# Minibinder variants against the transcriptional regulator YgaV

The target was the putative HTH-type transcriptional regulator YgaV from a Candidatus Anoxychlamydiales bacterium, or possibly one domain of it.

Target sequence: MLDRKAYLKACECLRTIAHPDRLKMIQILLKKESQVKELAKICNIRPNVASEHLTIMKDRDLLEATRIGRDVFYKIKEKALSNIFKCIEKRFSK

Starting minibinder, 63 residues: NYRPRLIGLNREEKIDELMRIAVEFADMLLAEAESPSMDPERVEQNIEMAIIAIAEVVMLQNQ

Backbone model:
Amino acid sequence: MLDRKAYLKACECLRTIAHPDRLKMIQILLKKESQVKELAKICNIRPNVASEHLTIMKDRDLLEATRIGRDVFYKIKEKALSNIFKCIEKRFSK
Amino acid sequence: NYRPRLIGLNREEKIDELMRIAVEFADMLLAEAESPSMDPERVEQNIEMAIIAIAEVVMLQNQ
Repeated sequence: MLDRKAYLKACECLRTIAHPDRLKMIQILLKKESQVKELAKICNIRPNVASEHLTIMKDRDLLEATRIGRDVFYKIKEKALSNIFKCIEKRFSK
Repeated sequence: NYRPRLIGLNREEKIDELMRIAVEFADMLLAEAESPSMDPERVEQNIEMAIIAIAEVVMLQNQ
């Protein structure tokens, strides 16, 4: 069982990731860190829309951004995301 | 049980509906977690249902 603080954090995480584009971005980022342009292309959305999603997830401590030269790369910060997706695989893997 | 809400929907419609369902369970989770008389089993049930709905979207996205 989780305490109240953990439940509130889980709720914020679930509400944040419950978006189709964010779920696709998270799946990609779990495999490798990526730039906004790459994520936008894969999700078939405009770069500014992708950037807005990534900023929200970064501000909620799910992702972090690293600047390498002129480029900004996003990667998973919240390790619970990896565990959630492993749980998803186990429940629906045959 | 949200299965009836998915009947007759195409792939993209199912994804949209499942996202709404996941948010509904997350909202119920939030309401319960902030309640003075929080029921831990109901909180855990809402978490599980939200994860199941999200997992279903992930599976549809990977088809």

The site was mostly helical. Near the target's N-terminus, R4, Y7, C11, L14 and R15 presented a largely nonpolar surface with positive charges at either end. A short loop at A18 and H19 led into P20, L23, K24 and Q27, and the target's C-terminal region added F85, I88, R91 and F92. The binder met these surfaces with helices 2 and 3 and the loop between them.

All structures were computed, and every statement about binding is a prediction from a modeled interface, not a measurement. Each candidate was made from the current lead and compared with it, beginning with the starting design.

1. A26G removed the methyl group from a helix 2 alanine that lightly touched target C11, L14 and R15. The mutation was predicted to be deleterious. No reliable bound arrangement emerged, so the cause was uncertain, but glycine may have loosened the helix or given up a small, close-fitting contact.

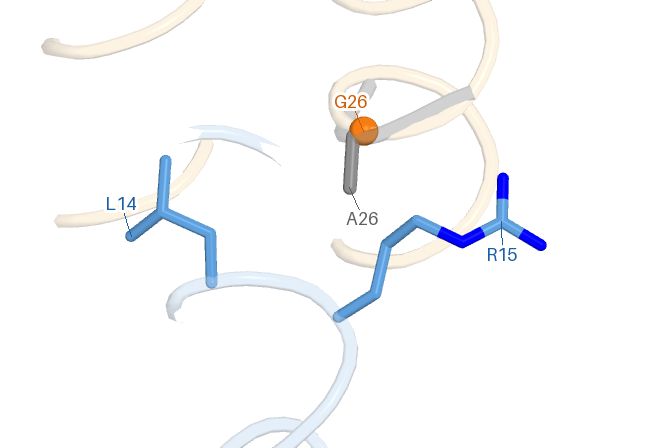
A26G is shown with the old side chain in gray, the new residue in orange and target L14 and R15 in blue. These views use one predicted model apiece and draw its polar contacts as dashes; the discussion ignores those that don't recur across predictions.

2. E48D shortened a helix 3 glutamate that formed a salt bridge with target R91. Predicted binding was reduced, and the complex could not be modeled with confidence. Aspartate kept the charge, so its shorter reach was a plausible cause.

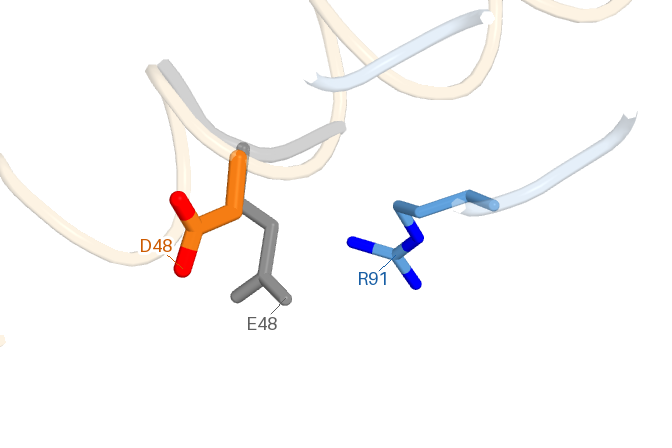
E48D is shown with target R91.

3. E48Y replaced the same partner of target R91 with an uncharged aromatic residue. This candidate scored below the current lead, and its placement on the target was uncertain. Together, the two substitutions suggested that both the charge and the length of glutamate mattered.

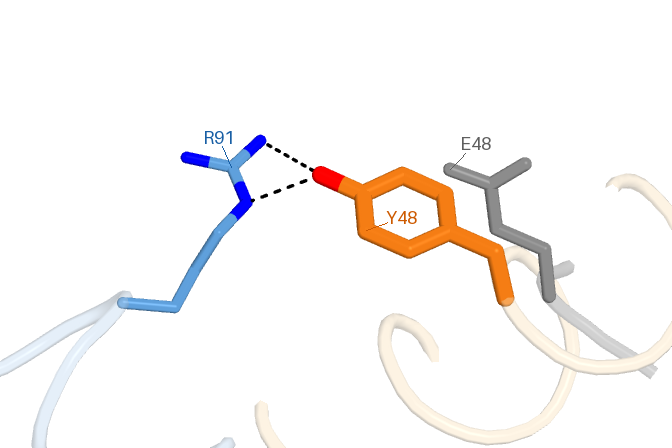
E48Y appears beside target R91.

4. Q61N shortened a glutamine late in helix 3 that hydrogen-bonded to target Q27 and the backbone of target P20 while resting against target K24. The candidate was expected to be a much weaker binder. There was no dependable model of its contacts, though the shorter amide may have been unable to reach the target backbone.

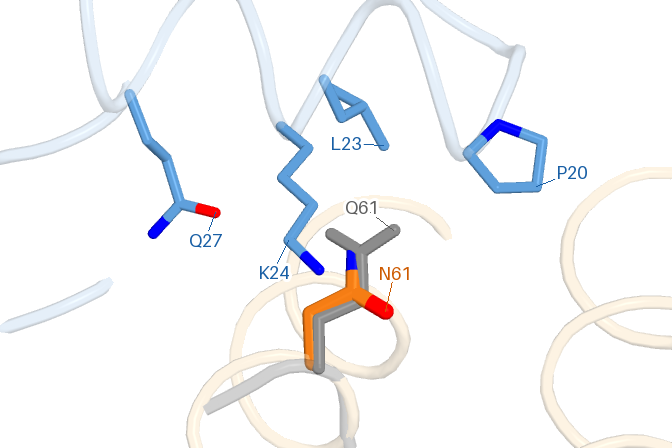
Q61N is shown with target P20, L23, K24 and Q27.

5. I52D put an acid in place of a helix 3 isoleucine that only grazed target F92. Predicted binding was greatly improved, and the candidate became the current lead. D52 lay against target R91 and formed a salt bridge with it, and binder I51 also gained contact with that arginine. Binder Q61 and N62 lost their hydrogen bonds to target Q27. The new charge pair, made from a position that had contributed little, probably outweighed those losses.

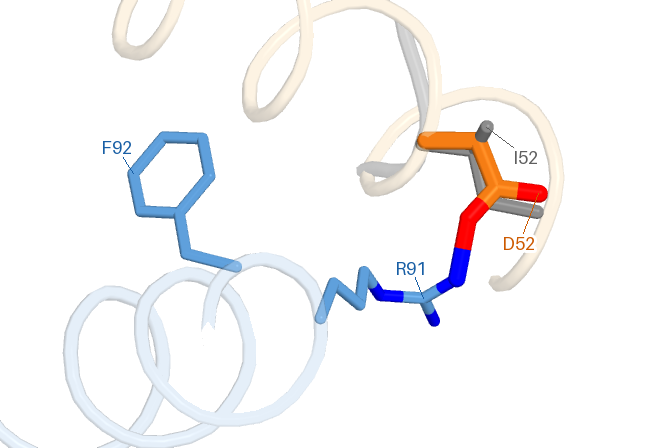
I52D is shown with target R91 and F92.

6. A33M enlarged a helix 2 alanine that touched target Y7 and made a backbone hydrogen bond to target R4. The mutation was predicted to be strongly deleterious. Methionine kept the hydrogen bond and contacted target R4, Y7 and L8, so the contacts alone did not explain the drop. Its bulk may have crowded a place where the binder backbone approached the target closely.

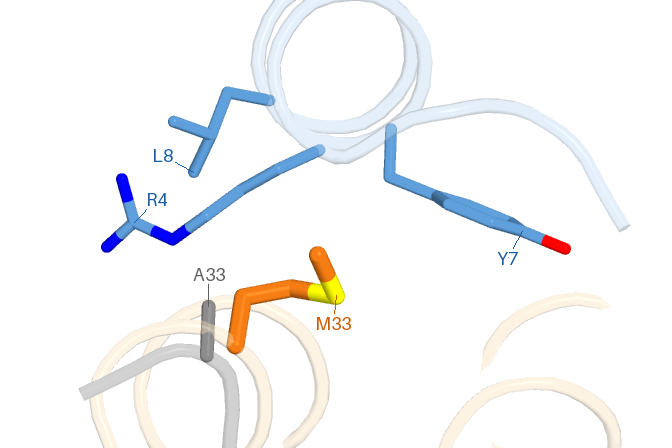
A33M appears with target R4, Y7 and L8.

7. D27Y exchanged a helix 2 aspartate, salt-bridged to target R15, for tyrosine. The candidate scored far below the current lead and could not be placed reliably on the target. Loss of the charge pair was the simplest inference, although the large ring may also have fitted poorly.

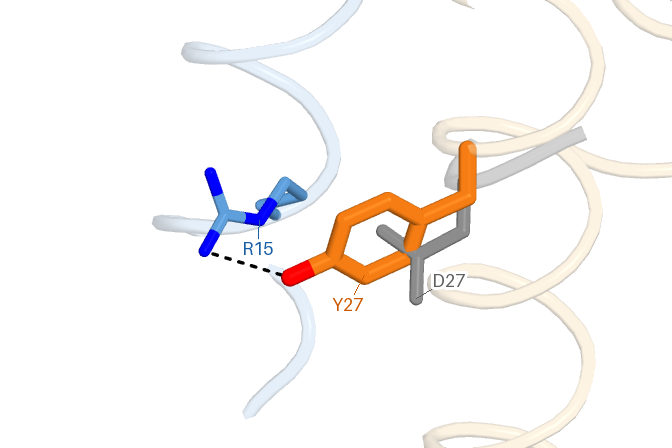
D27Y is shown beside target R15.

8. V43L lengthened a helix 3 valine that rested against target Y7. Predicted binding was sharply reduced. Leucine still met that tyrosine, and binder L30 gained contact with target C11, leaving no obvious cause among the contacts. The space beside the ring may have suited the more compact valine.

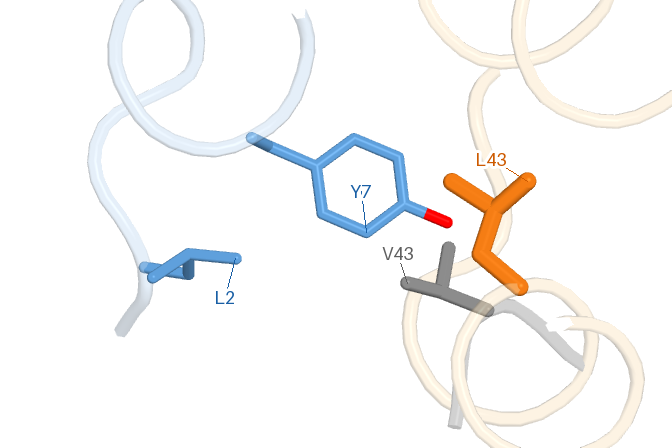
V43L is shown with target L2 and Y7.

9. I47L moved the branch point of a helix 3 side chain that, in the current lead, brushed target L2 and Y7. A much weaker binder was expected. Leucine instead made marginal contact with target L14, while binder L30 again reached target C11. Since size and hydrophobicity were essentially conserved, side-chain shape probably accounted for the difference.

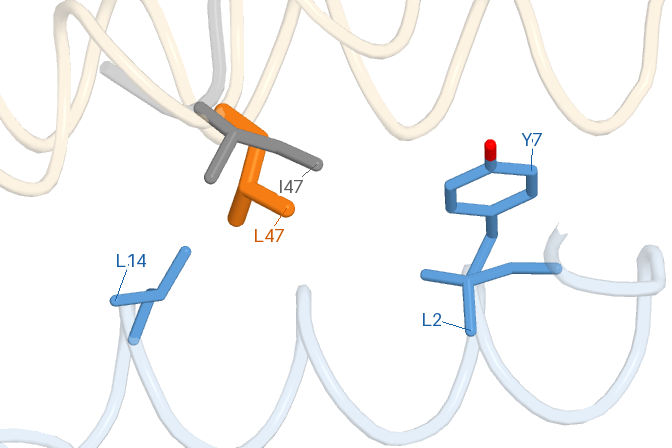
I47L appears with target L2, Y7 and L14.

10. M19A trimmed a helix 2 methionine that lay across target A18, H19, P20 and L23. The mutation was predicted to be strongly beneficial and joined I52D in the current lead. Alanine retained only the contact with target P20, but farther along the helix, binder V23 and D27 packed against target R15, and binder L30 against target C11. Methionine may have propped the helix away from the target, so that a smaller residue let the rest of it settle.

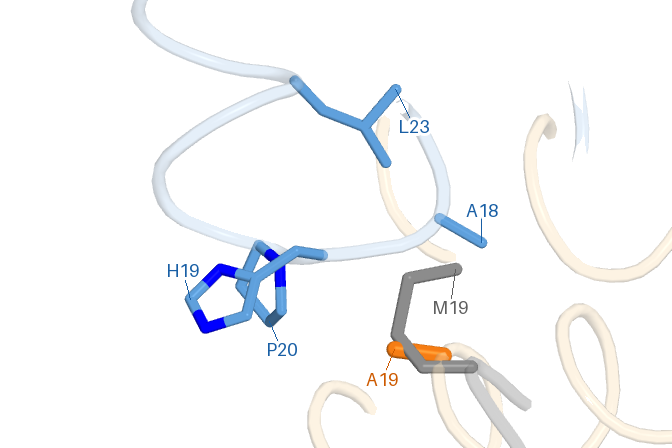
M19A is shown with target A18, H19, P20 and L23.

11. M59W introduced a large aromatic group where a helix 3 methionine touched target F92. Predicted binding was essentially unchanged, and the mutation was not kept. Tryptophan met the same phenylalanine, with added contacts between binder L30 and target E12 and between binder V58 and target L23. The position appeared to have room for a ring without benefiting from one.

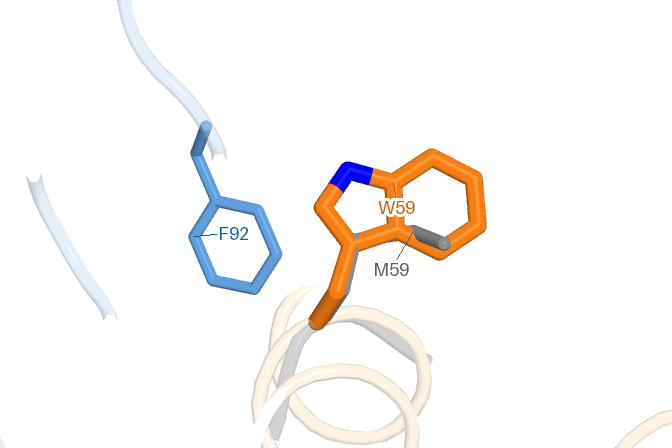
M59W appears beside target F92.

12. L29K placed a positive charge in helix 2, where leucine packed against target Y7 and C11 and made a backbone hydrogen bond to that tyrosine. The candidate scored far below the current lead. Lysine found no consistent partner on the target. Binder V23 lost contact with target R15, and binder E34 lost its salt bridge to target R4, although binder I47 and I51 gained contacts with target Y7 and L14, respectively. A long, charged side chain beside this nonpolar patch may have shifted how the binder sat.

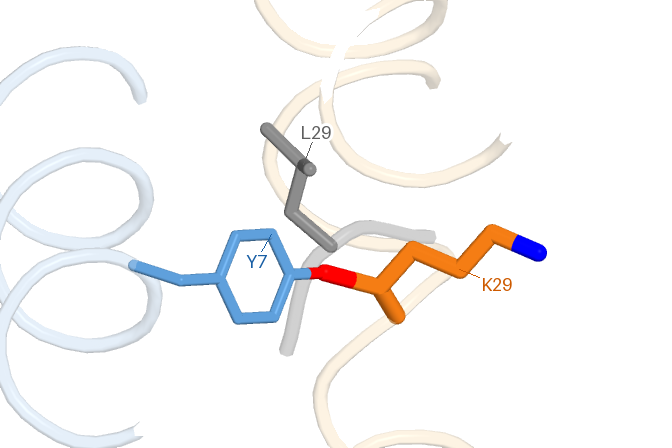
L29K is shown with target Y7, with the previous binder superimposed on the new pose.

13. D16N removed the charge from a helix 2 aspartate that just reached target P20. The mutation was predicted to be neutral, and the current lead was retained. Asparagine made the same faint contact, suggesting that this peripheral charge mattered little.

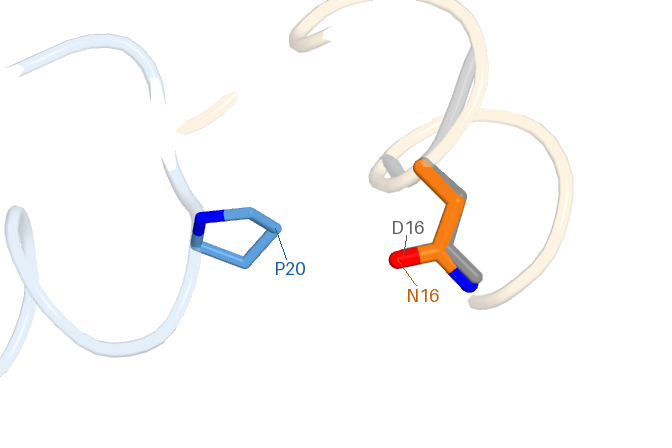
D16N is shown near target P20.

14. Q61M substituted a nonpolar side chain for the helix 3 glutamine, which still hydrogen-bonded to the backbone of target P20 and touched target K24. The candidate was expected to be a weaker binder. Methionine packed against target P20, L23 and K24 but lacked the hydrogen bond. Also lost were the salt bridge from binder E34 to target R4 and the hydrogen bond from binder N62 to target Q27, which the current lead had regained. Taken with Q61N, this pointed to a need for a hydrogen-bond donor with glutamine's reach.

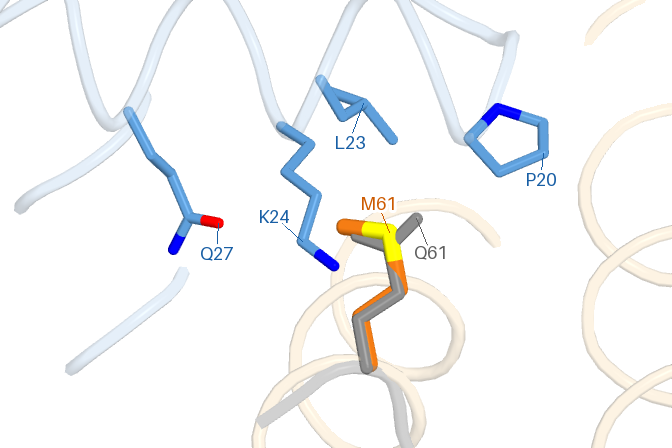
Q61M appears with target P20, L23, K24 and Q27.

15. A26W put tryptophan at the helix 2 alanine, which by then sat against target L14 and R15. Predicted binding was greatly reduced, and no trustworthy model of the complex resulted. The indole was probably too large for the space. With glycine also disfavored, a methyl group seemed to be about what the position could use.

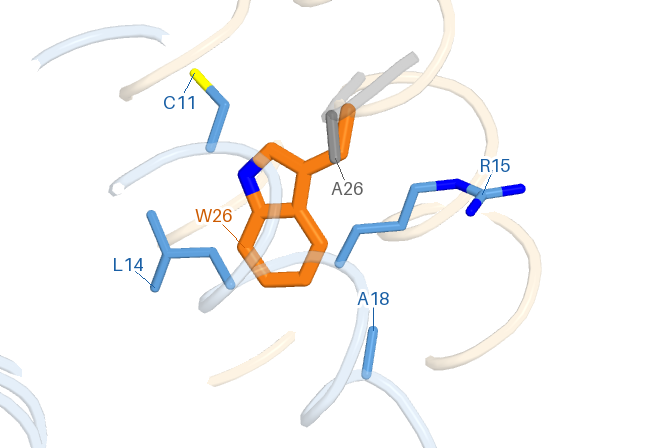
A26W is shown with target C11, L14, R15 and A18.

16. M59R replaced the helix 3 methionine on target F92 with a charged residue. The candidate scored about level with the current lead and was not carried forward. Arginine preserved the contact, and binder L30 gained one with target E12. As with tryptophan, the result suggested that quite different long side chains could cover this phenylalanine.

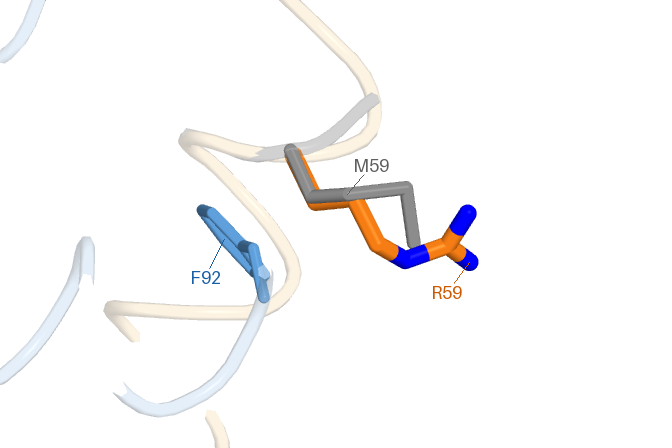
M59R is shown beside target F92.

17. L29G removed the side chain of the helix 2 leucine that lay against target Y7 and C11 and whose backbone hydrogen-bonded to the tyrosine. Predicted binding was improved, and this candidate became the current lead. Glycine only skimmed target C11, but binder L30 gained packing against target L8 and E12, and binder E34 traded its salt bridge with target R4 for contact with target L8. Removing bulk may have let the neighboring residues approach more closely. That implied L29K had suffered from the presence of lysine more than from the absence of leucine.

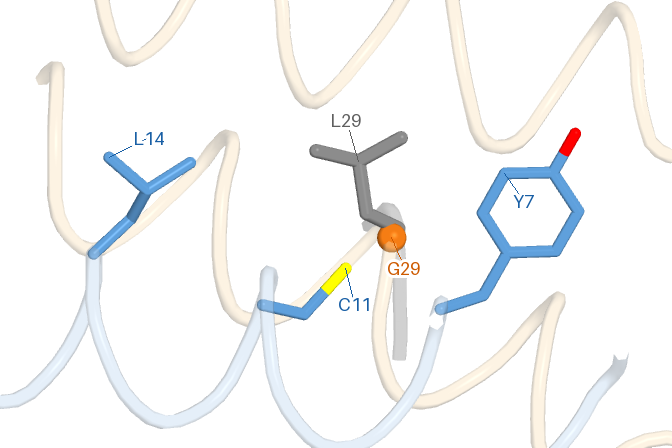
L29G appears with target Y7, C11 and L14.

18. P36D introduced an acid into the loop between helices 2 and 3, where proline lightly touched target R4. The mutation was predicted to be neutral and was not kept. Aspartate made similarly slight contact and formed no salt bridge, so merely lying near an arginine was apparently not enough.

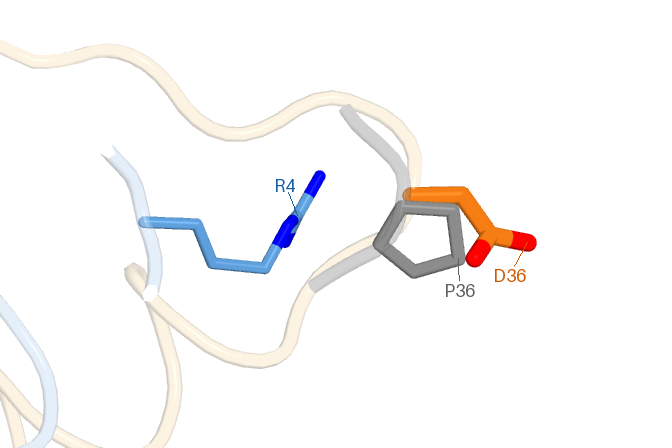
P36D is shown near target R4.

19. L30A cut back a helix 2 leucine that packed against target L8, C11 and E12. Predicted binding was about the same, and the current lead stood. Alanine kept only glancing contacts with target L8 and C11. The reduced packing had no clear cost, which cautioned against crediting the earlier gains to the contacts of binder L30 alone.

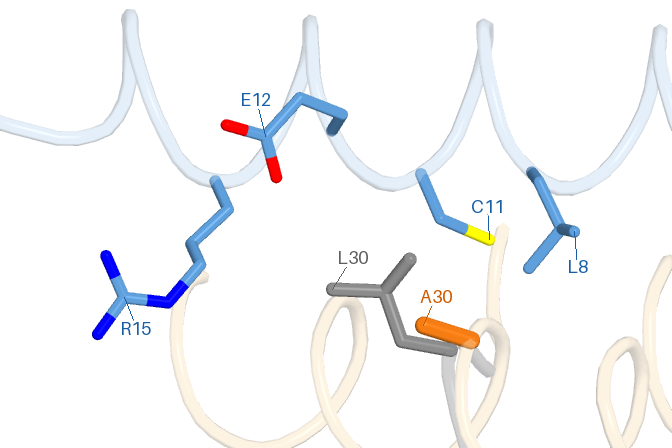
L30A is shown with target L8, C11, E12 and R15.

The best design overall was candidate 17, which carried M19A, L29G and I52D. Its interface was modeled with confidence, and it was expected to be a much stronger binder than the starting design.

Final sequence: NYRPRLIGLNREEKIDELARIAVEFADMGLAEAESPSMDPERVEQNIEMAIDAIAEVVMLQNQ

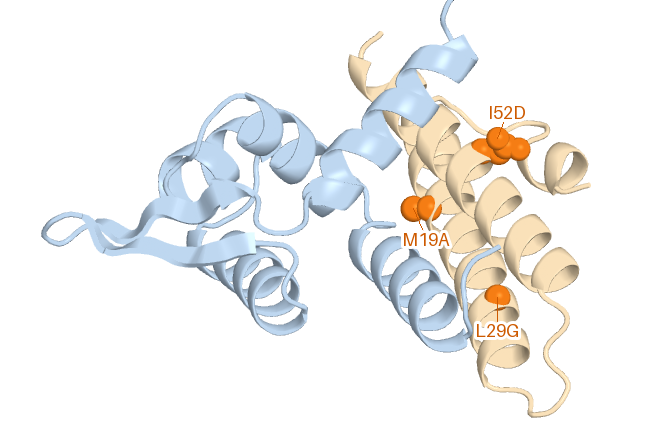
The final complex is shown with the target in pale blue, the binder in pale orange and the side chains that differ from the start as orange spheres.

The predictions favored a binder that met target R15 and R91 with well-placed acids: D27 for the first, and D52 for the second. Glutamate was also preferred at binder position 48, although it was tested only before I52D and its salt bridge was not among the final contacts. Binder Q61 was favored over both a shorter amide and a nonpolar replacement, probably for its hydrogen bond to the backbone of target P20.

Along binder helix 2, the predictions favored small residues, with alanine at 19, 26 and 33 and glycine at 29. On helix 3, they favored the beta-branched V43 against target Y7 and I47 against target C11 and L14. Binder I51, I54, A55, V57 and V58 supplied further nonpolar packing but were not varied, while positions 16, 30, 36 and 59 tolerated the substitutions tried. The changes to avoid in the binder were bulk at 19, 26 or 33, glycine at 26, lysine at 29, leucine at 43 or 47, and tyrosine in place of the acids at 27 or 48. Across the series, predicted binding appeared to depend more on close fit and the placement of polar groups than on added contacts.